Editing a minibinder against a Desulfosarcina universal stress protein

The starting design is a 78-residue minibinder that sets its strands, a long loop and a helix against a largely helical patch of a universal stress protein from Desulfosarcina. Each effect described here reflects how a model rates a predicted interface, so structures and outcomes are computed, not measured.

Target sequence: MKIMVCFDNSPESITALREAAQLAKAFQGDVLVVTSVAGDQQYYPKLIEPYEENLKEAQDYMEKMGISCQIKIAYRDVDSNVGEGLAEFAKEENVDKIVVGIRNRSKLGKLFLGSKAQTLLLMAHCPVVGVKKDNSEAVAPS

Starting binder sequence: MRLNFRLRFDGPPGKPMPKIEDFTAEDRLFMARYILKRKGIKAADKITPEQVTIKSIGKDEDGINYLEFSVEVDEDDQ

Modelled complex:
Amino acid sequence: MKIMVCFDNSPESITALREAAQLAKAFQGDVLVVTSVAGDQQYYPKLIEPYEENLKEAQDYMEKMGISCQIKIAYRDVDSNVGEGLAEFAKEENVDKIVVGIRNRSKLGKLFLGSKAQTLLLMAHCPVVGVKKDNSEAVAPS
Amino acid sequence: MRLNFRLRFDGPPGKPMPKIEDFTAEDRLFMARYILKRKGIKAADKITPEQVTIKSIGKDEDGINYLEFSVEVDEDDQ
């Protein structure tokens, strides 16, 4: 089983990484950690370095947990929706499950789902697991 | 002549903004060659790192990251 994590080092994506680790242990699976980056940034190596550092930290976390882990940057075209690009990347990589962070947002007393997660749920070829960070610790998780 | 460029960019949460001194000669050369080639400027393959100056890096009034740099290009090489 190959599990893809949509990762950008946000609190919700860190929770997604932890959830993927639990799923990989349960299914004896491998993890692919993917960060989506605008394609023109690839020509500015100093602006890519922080993404590479975050991915390496995520890989180190997985390896310390005994989980086989690959890391990749998915460069998206300027006209591509992030979720569409991630769904297509997941299909090309033959992943069995996608784990994605969901940001809790309230507008006018209503919660809403970000466009990335919404597009993944609609377009992915495989199951998508949405993960929220703990709302009781949203400001200062320890 | 001196050409000026401004790039808006995203960075991942939890990582500090790069400092001007973090840009190596190779970083400056690579990004300058890219932007000059994109603009159709023939001098792109002839520039040196000393012709590339990082002017500023920060957040604009909308909170969006920016990088501003300049490239000195000889008028005869255009």
């Amino acid at each position: 089983m190959k599990i893809m994590v949509c990762f950008d080092n946000s609190p919700e994506s860190i929770t997604a990484l932890r959830e993927a680790a639990q799923l990989a242990k349960a299914f004896q699976g491998d993890v692919l950690v993917v960060t989506s980056v605008a394609g023109d940034q690839q020509y500015y190596p100093k602006l890519i370095e922080p993404y590479e550092e975050n991915l390496k930290e995520a890989q180190d976390y997985m390896e310390k947990m005994g989980i086989s882990c690959q890391i990749k940057i998915a460069y998206r075209d300027v006209d591509s929706n992030v979720g569409e690009g991630l769904a297509e990347f997941a299909k090309e990589e033959n992943v069995d499950k996608i784990v994605v962070g969901i940001r809790n947002r309230s507008k006018l007393g209503k919660l809403f789902l970000g466009s990335k997660a919404q597009t993944l749920l609609l377009m992915a070829h495989c199951p998508v697991v949405g993960v929220k960070k703990d709302n009781s610790e949203a400001v200062a998780p320890s | 002549m001196r050409l000026n460029f401004r790039l808006r960019f995203d960075g991942p949460p939890g990582k500090p903004m790069p400092k001007i001194e973090d840009f190596t000669a190779e970083d400056r050369l690579f990004m300058a060659r890219y932007i000059l080639k994109r603009k159709g400027i023939k001098a792109a393959d002839k520039i040196t790192p000393e012709q590339v100056t990082i002017k500023s890096i920060g957040k604009d009034e909308d909170g969006i990251n920016y990088l501003e740099f300049s490239v000195e290009v000889d008028e005869d090489d255009q």

Binder residues L7, M31, Y34 and F69 surround target Y44, while binder P18, D22, F23 and D27 gather around target K46. The early part of the binder's loop lies along target P50, Y51 and N54. All edits are in the binder, and each mutant is made from and compared with the parent, the best design so far.

What happens with D10→E and P13→L in the loop?

Result: The predicted effect is strongly negative. In the parent, D10 makes backbone hydrogen bonds to target Q41 and Y51, and P13 makes one to target N9. The mutant cannot be placed reliably, so its contacts offer no explanation.

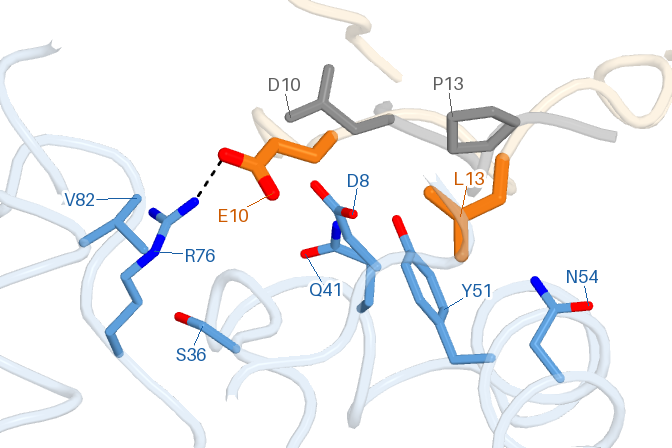
D10→E and P13→L near target Q41, Y51, N54 and R76, with old side chains gray, new ones orange and target residues blue. Here and below, any dashes link polar atoms that lie close in one sampled model; only those that persist from model to model count as bonds in the text.

How do L7→I, D27→I and F69→Y fare together?

Result: They have a large negative predicted effect. Strand residues L7 and F69 originally touch target Y44, and helix residue D27 forms a salt bridge with target K46. No dependable pose emerges, but isoleucine cannot keep that charge pair, which may contribute.

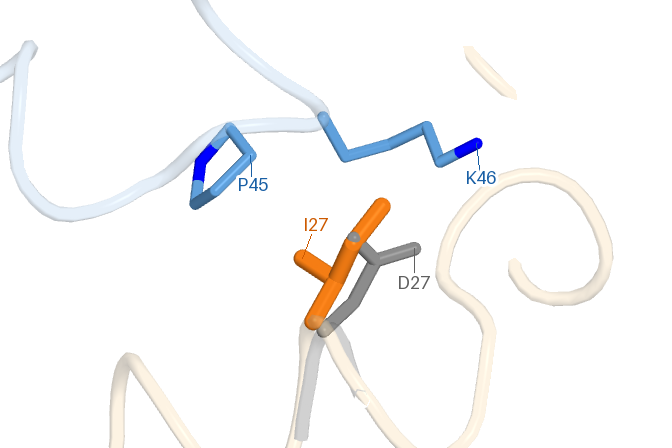
D27→I, overlaid on the parent's pose, beside target P45 and K46.

What comes of P12→W, M31→I and F69→L?

Result: The prediction is sharply negative. A bulky ring replaces the proline lying against target P50 and Y51, while two side chains around target Y44 change shape. Either patch could suffer, and the mutant's position is too uncertain to say which.

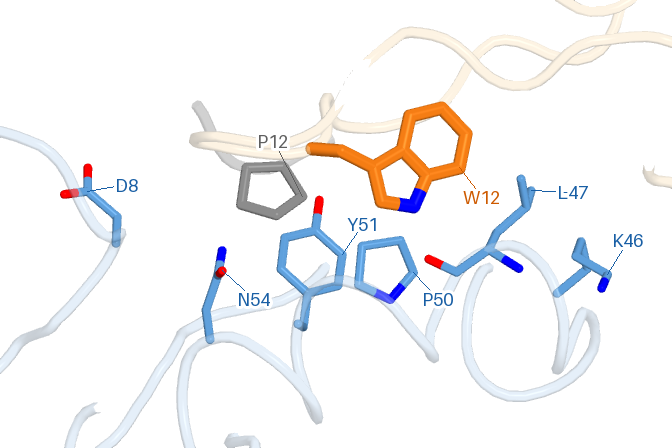
P12→W near target L47, P50 and Y51.

What about L7→I, D10→E and D22→E?

Result: The predicted effect is negative. The parent uses L7 against target Y44, D10 at target Q41 and Y51, and D22 at target K46. Each edit preserves chemical character while altering branching or length, yet the binder finds no clear placement, and the cause stays open.

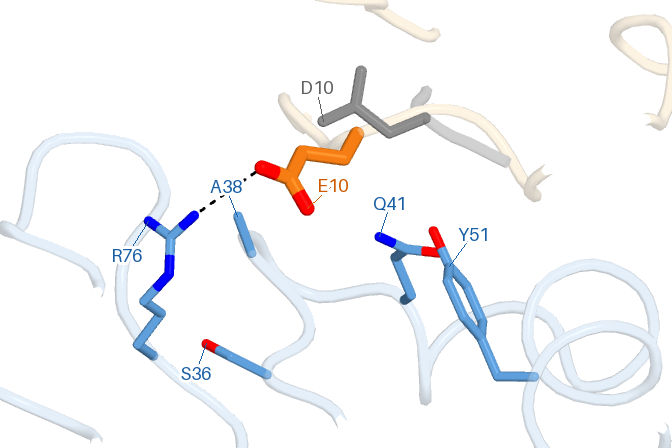
D10→E among target Q41, Y51 and R76.

How does the design respond to F9→W, D22→P and Y34→N?

Result: The predicted response is strongly negative. F9 normally rests on target Q41 and L47, Y34 meets target Y43 and Y44, and the D22 backbone bonds to target K46. Proline restricts the backbone and asparagine removes an aromatic surface, both plausible costs, though there is no trustworthy pose to check.

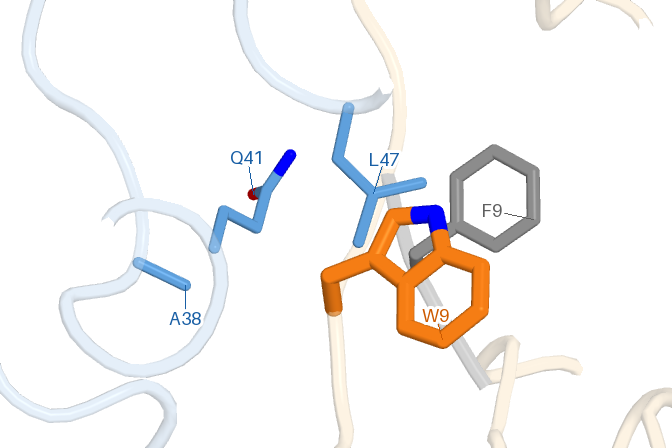
F9→W beside target A38, Q41 and L47.

What if P12→W is paired with K15→Y?

Result: A large negative effect is predicted. The parent's K15 lies against target P50 and N54 and forms salt bridges with target E53 and E57. Tyrosine gives up that charge, and tryptophan may crowd target P50 and Y51, but the new contacts are unresolved.

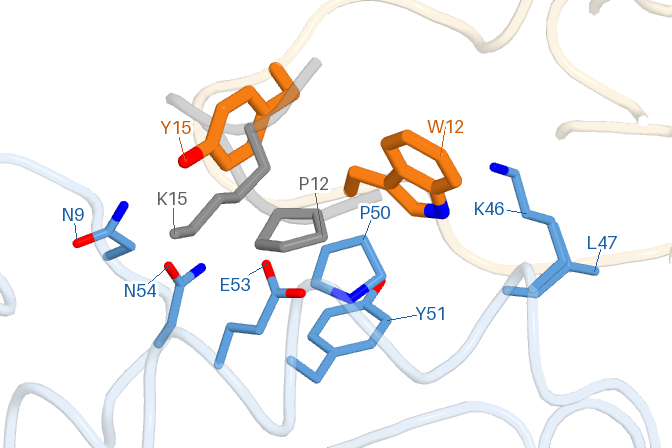
P12→W and K15→Y near target P50, Y51, E53 and N54.

Where do K15→L, D22→E and Y34→I lead?

Result: Their predicted effect is heavily negative. Leucine cannot pair with target E53 and E57, isoleucine lacks the ring that meets target Y43 and Y44, and the acid beside target K46 grows longer. With no settled pose, their shares of the loss are unknown.

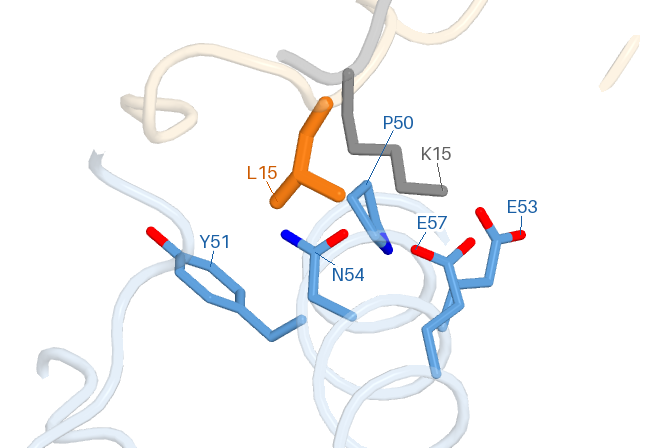
K15→L, superimposed on the parent's pose, near target P50, E53 and E57.

What follows from P12→S, G14→K and M31→F?

Result: The computed effect is negative by a wide margin. P12 contacts target P50 and Y51 in the parent, M31 contacts target Y44, and G14 has no lasting partner. The mutant's placement is doubtful, but replacing both a proline and a glycine could change the loop's preferred shape.

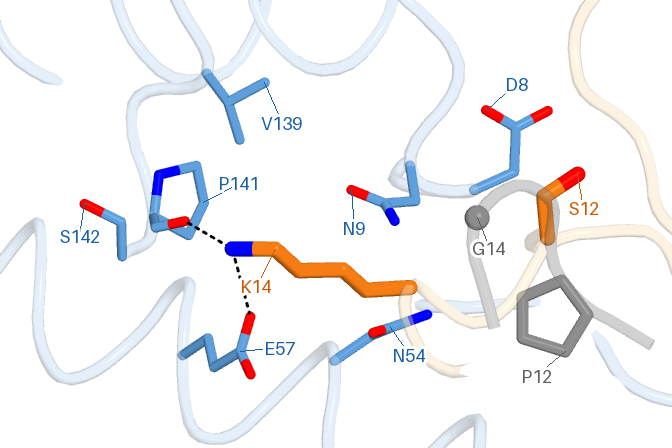
P12→S and G14→K with target D8, N9, N54 and E57.

How does a mutant with L7→F, P12→Y and D27→Y compare?

Result: The predicted effect is strongly negative. Aromatic rings replace smaller groups facing target Y44, P50 and K46, and the acid that pairs with K46 disappears. Crowding and lost charge pairing are reasonable guesses in the absence of a reliable complex.

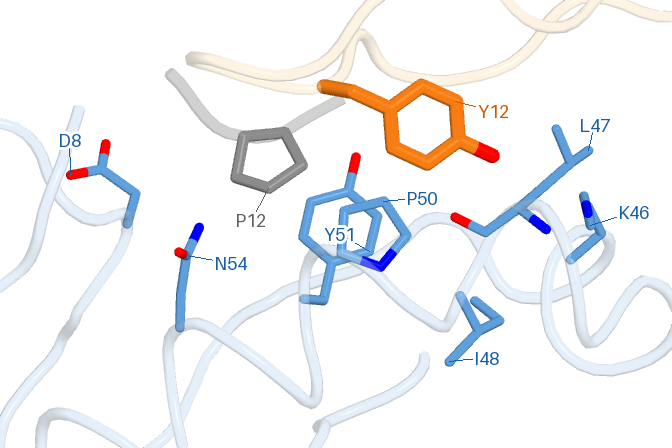
P12→Y near target L47, P50, Y51 and N54.

What do L7→R, F9→V and D27→E do?

Result: They produce a large negative shift in the prediction. Arginine brings charge into the hydrophobic group around target Y44, valine offers less surface to target Q41 and L47, and glutamate lengthens the partner of target K46. Any of these might matter, as the new arrangement is uncertain.

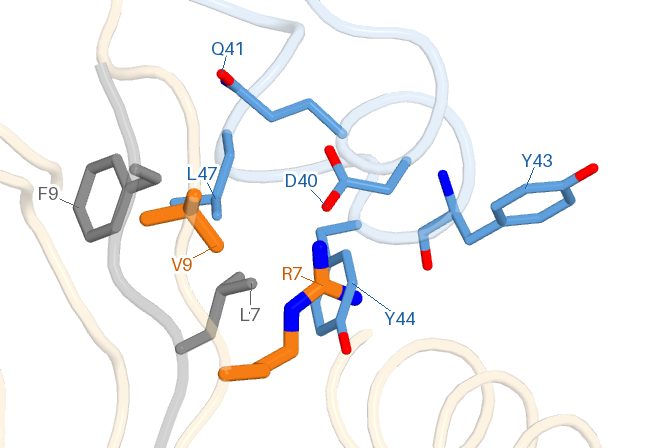
L7→R and F9→V, laid over the parent's pose, beside target Q41, Y44 and L47.

And P13→A, F30→M and L67→Q?

Result: Here the predicted effect is negative. In the parent, the P13 backbone bonds to target N9, F30 leans on target Y43 and P45, and L67 only grazes target Y44 and L47. Polar glutamine may suit that nonpolar neighborhood poorly, though no firm pose supports the idea.

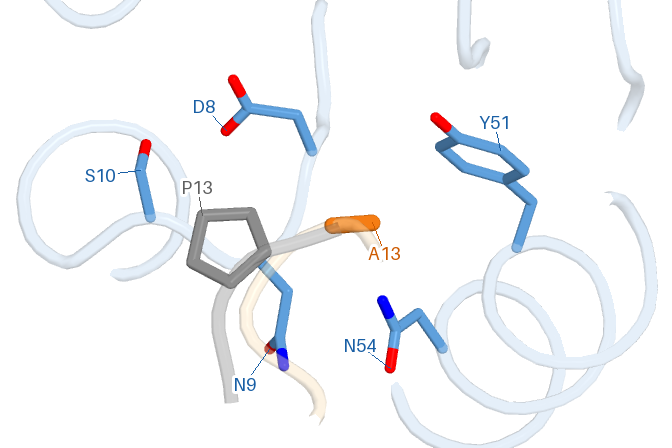
P13→A near target D8, N9 and S10.

What changes with P12→V and K15→T?

Result: A negative effect is predicted. V12 keeps the proline's contacts with target P50 and Y51. T15 still touches target P50 but loses N54 and the salt bridges to E53 and E57, so the shorter, uncharged side chain is the likelier cost.

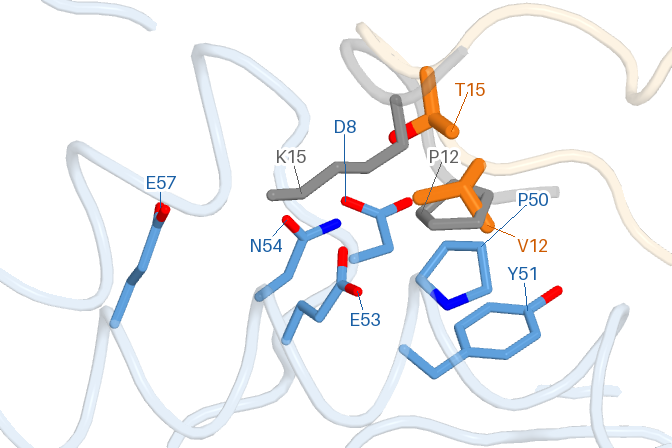
P12→V and K15→T facing target P50, Y51, E53 and E57.

How do D10→E, P12→A and F30→I fare?

Result: The predicted effect is positive, and this mutant becomes the parent. E10 retains the backbone bonds to target Q41 and Y51 and adds a salt bridge to target R76, probably through its longer reach. A12 still meets target P50 and Y51, and I30 still meets target Y43 and P45. Elsewhere, binder P13 gains a backbone bond to target N54, and binder L67 settles against target Y44. No single edit can take the credit, especially as D10→E also appears in two losing mutants.

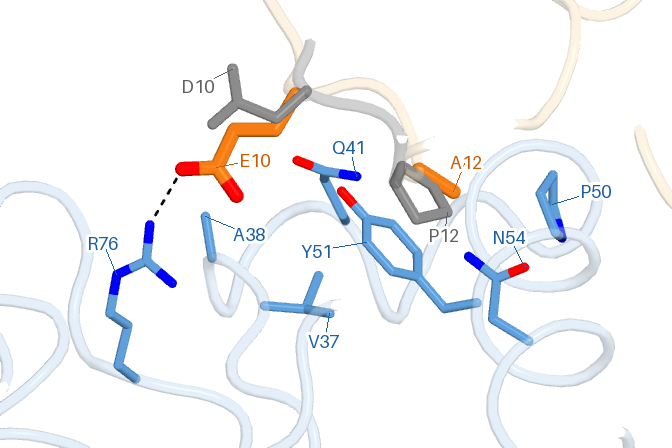
D10→E and P12→A with target Q41, P50, Y51 and R76.

What happens with K15→R and E26→K?

Result: The prediction moves in the positive direction, and both edits are carried forward. R15 keeps the salt bridges to target E53 and E57, adds packing against E53 and hydrogen bonds to target N54. Binder D27 also gains a hydrogen bond to the backbone of target K46. Arginine's broad charged group can serve several partners at once, which may explain the gain. Binder position 26 has no consistent target contact before or after, but an indirect contribution remains possible.

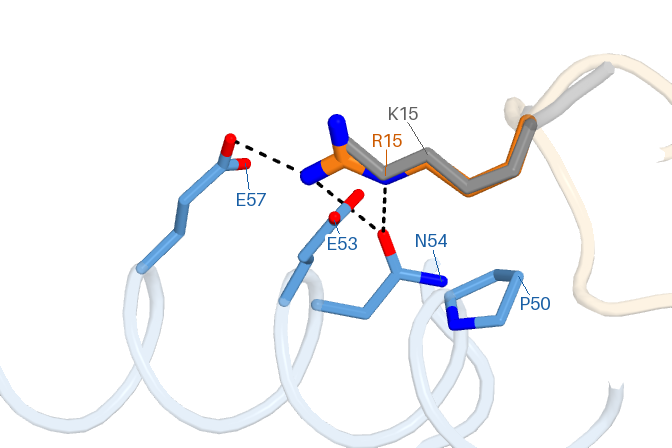
K15→R beside target P50, E53, N54 and E57.

What comes of E10→V, A12→Q and Y34→W?

Result: The predicted effect is strongly negative, so the parent stays. V10 loses the salt bridge to target R76 and the backbone bonds to target Q41 and Y51. Binder F9 parts from target Q41, and binder G11 and D27 lose hydrogen bonds to target Y51 and K46, respectively. Q12 adds a hydrogen bond to target Y51 and W34 reaches target D40, but these apparently cannot offset the wider loosening.

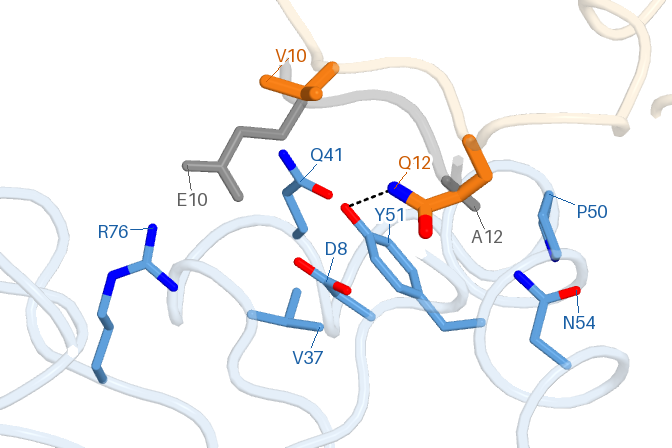
E10→V and A12→Q near target Q41, P50, Y51 and R76.

What about L7→I, P13→L and I20→P?

Result: Their predicted effect is positive, and all three are kept. L13 preserves the backbone bonds to target N9 and N54 and now also packs against target N9 and S10. I7 stays on target Y44, and binder position 20 still has no regular target partner. The leucine's added surface is a plausible source of the gain, though it is not tested alone. L7→I and P13→L both occur in earlier losing mutants, so a combination's outcome is a poor verdict on each of its edits.

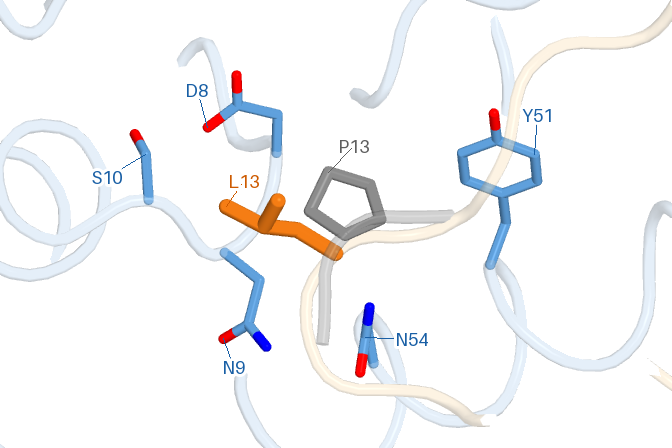
P13→L beside target N9, S10 and N54.

This last mutant is the best design overall, with a confidently modelled interface and a large positive predicted effect relative to the start. It carries L7→I, D10→E, P12→A, P13→L, K15→R, I20→P, E26→K and F30→I.

Final binder sequence: MRLNFRIRFEGALGRPMPKPEDFTAKDRLIMARYILKRKGIKAADKITPEQVTIKSIGKDEDGINYLEFSVEVDEDDQ

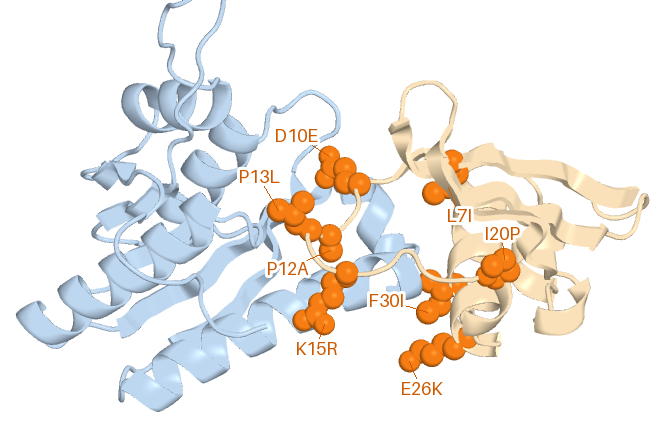
The whole final complex, with the target pale blue, the binder pale orange and side chains that differ from the start as orange spheres.

Against this target, the predictions favor a hydrophobic and aromatic cradle for target Y43, Y44 and P45, built from binder I7, I30, M31, Y34, L67 and F69, with binder F9 covering target Q41 and L47. Around it they favor matched charges: binder E10 for target R76, binder R15 for target E53 and E57, and binder D27 for target K46, which binder P18, D22 and F23 also enclose. The binder loop does best with backbone hydrogen bonds from positions 10, 11 and 13, a compact alanine at 12, and leucine at 13 against target N9 and S10.

The predictions disfavor mutants that remove the positive charge at binder position 15, put aromatic bulk at 12, drop the acid at 10 or 27, or replace F9 or Y34. Because every edit comes with others, these are trends across combinations, and the worth of any one side chain remains an inference.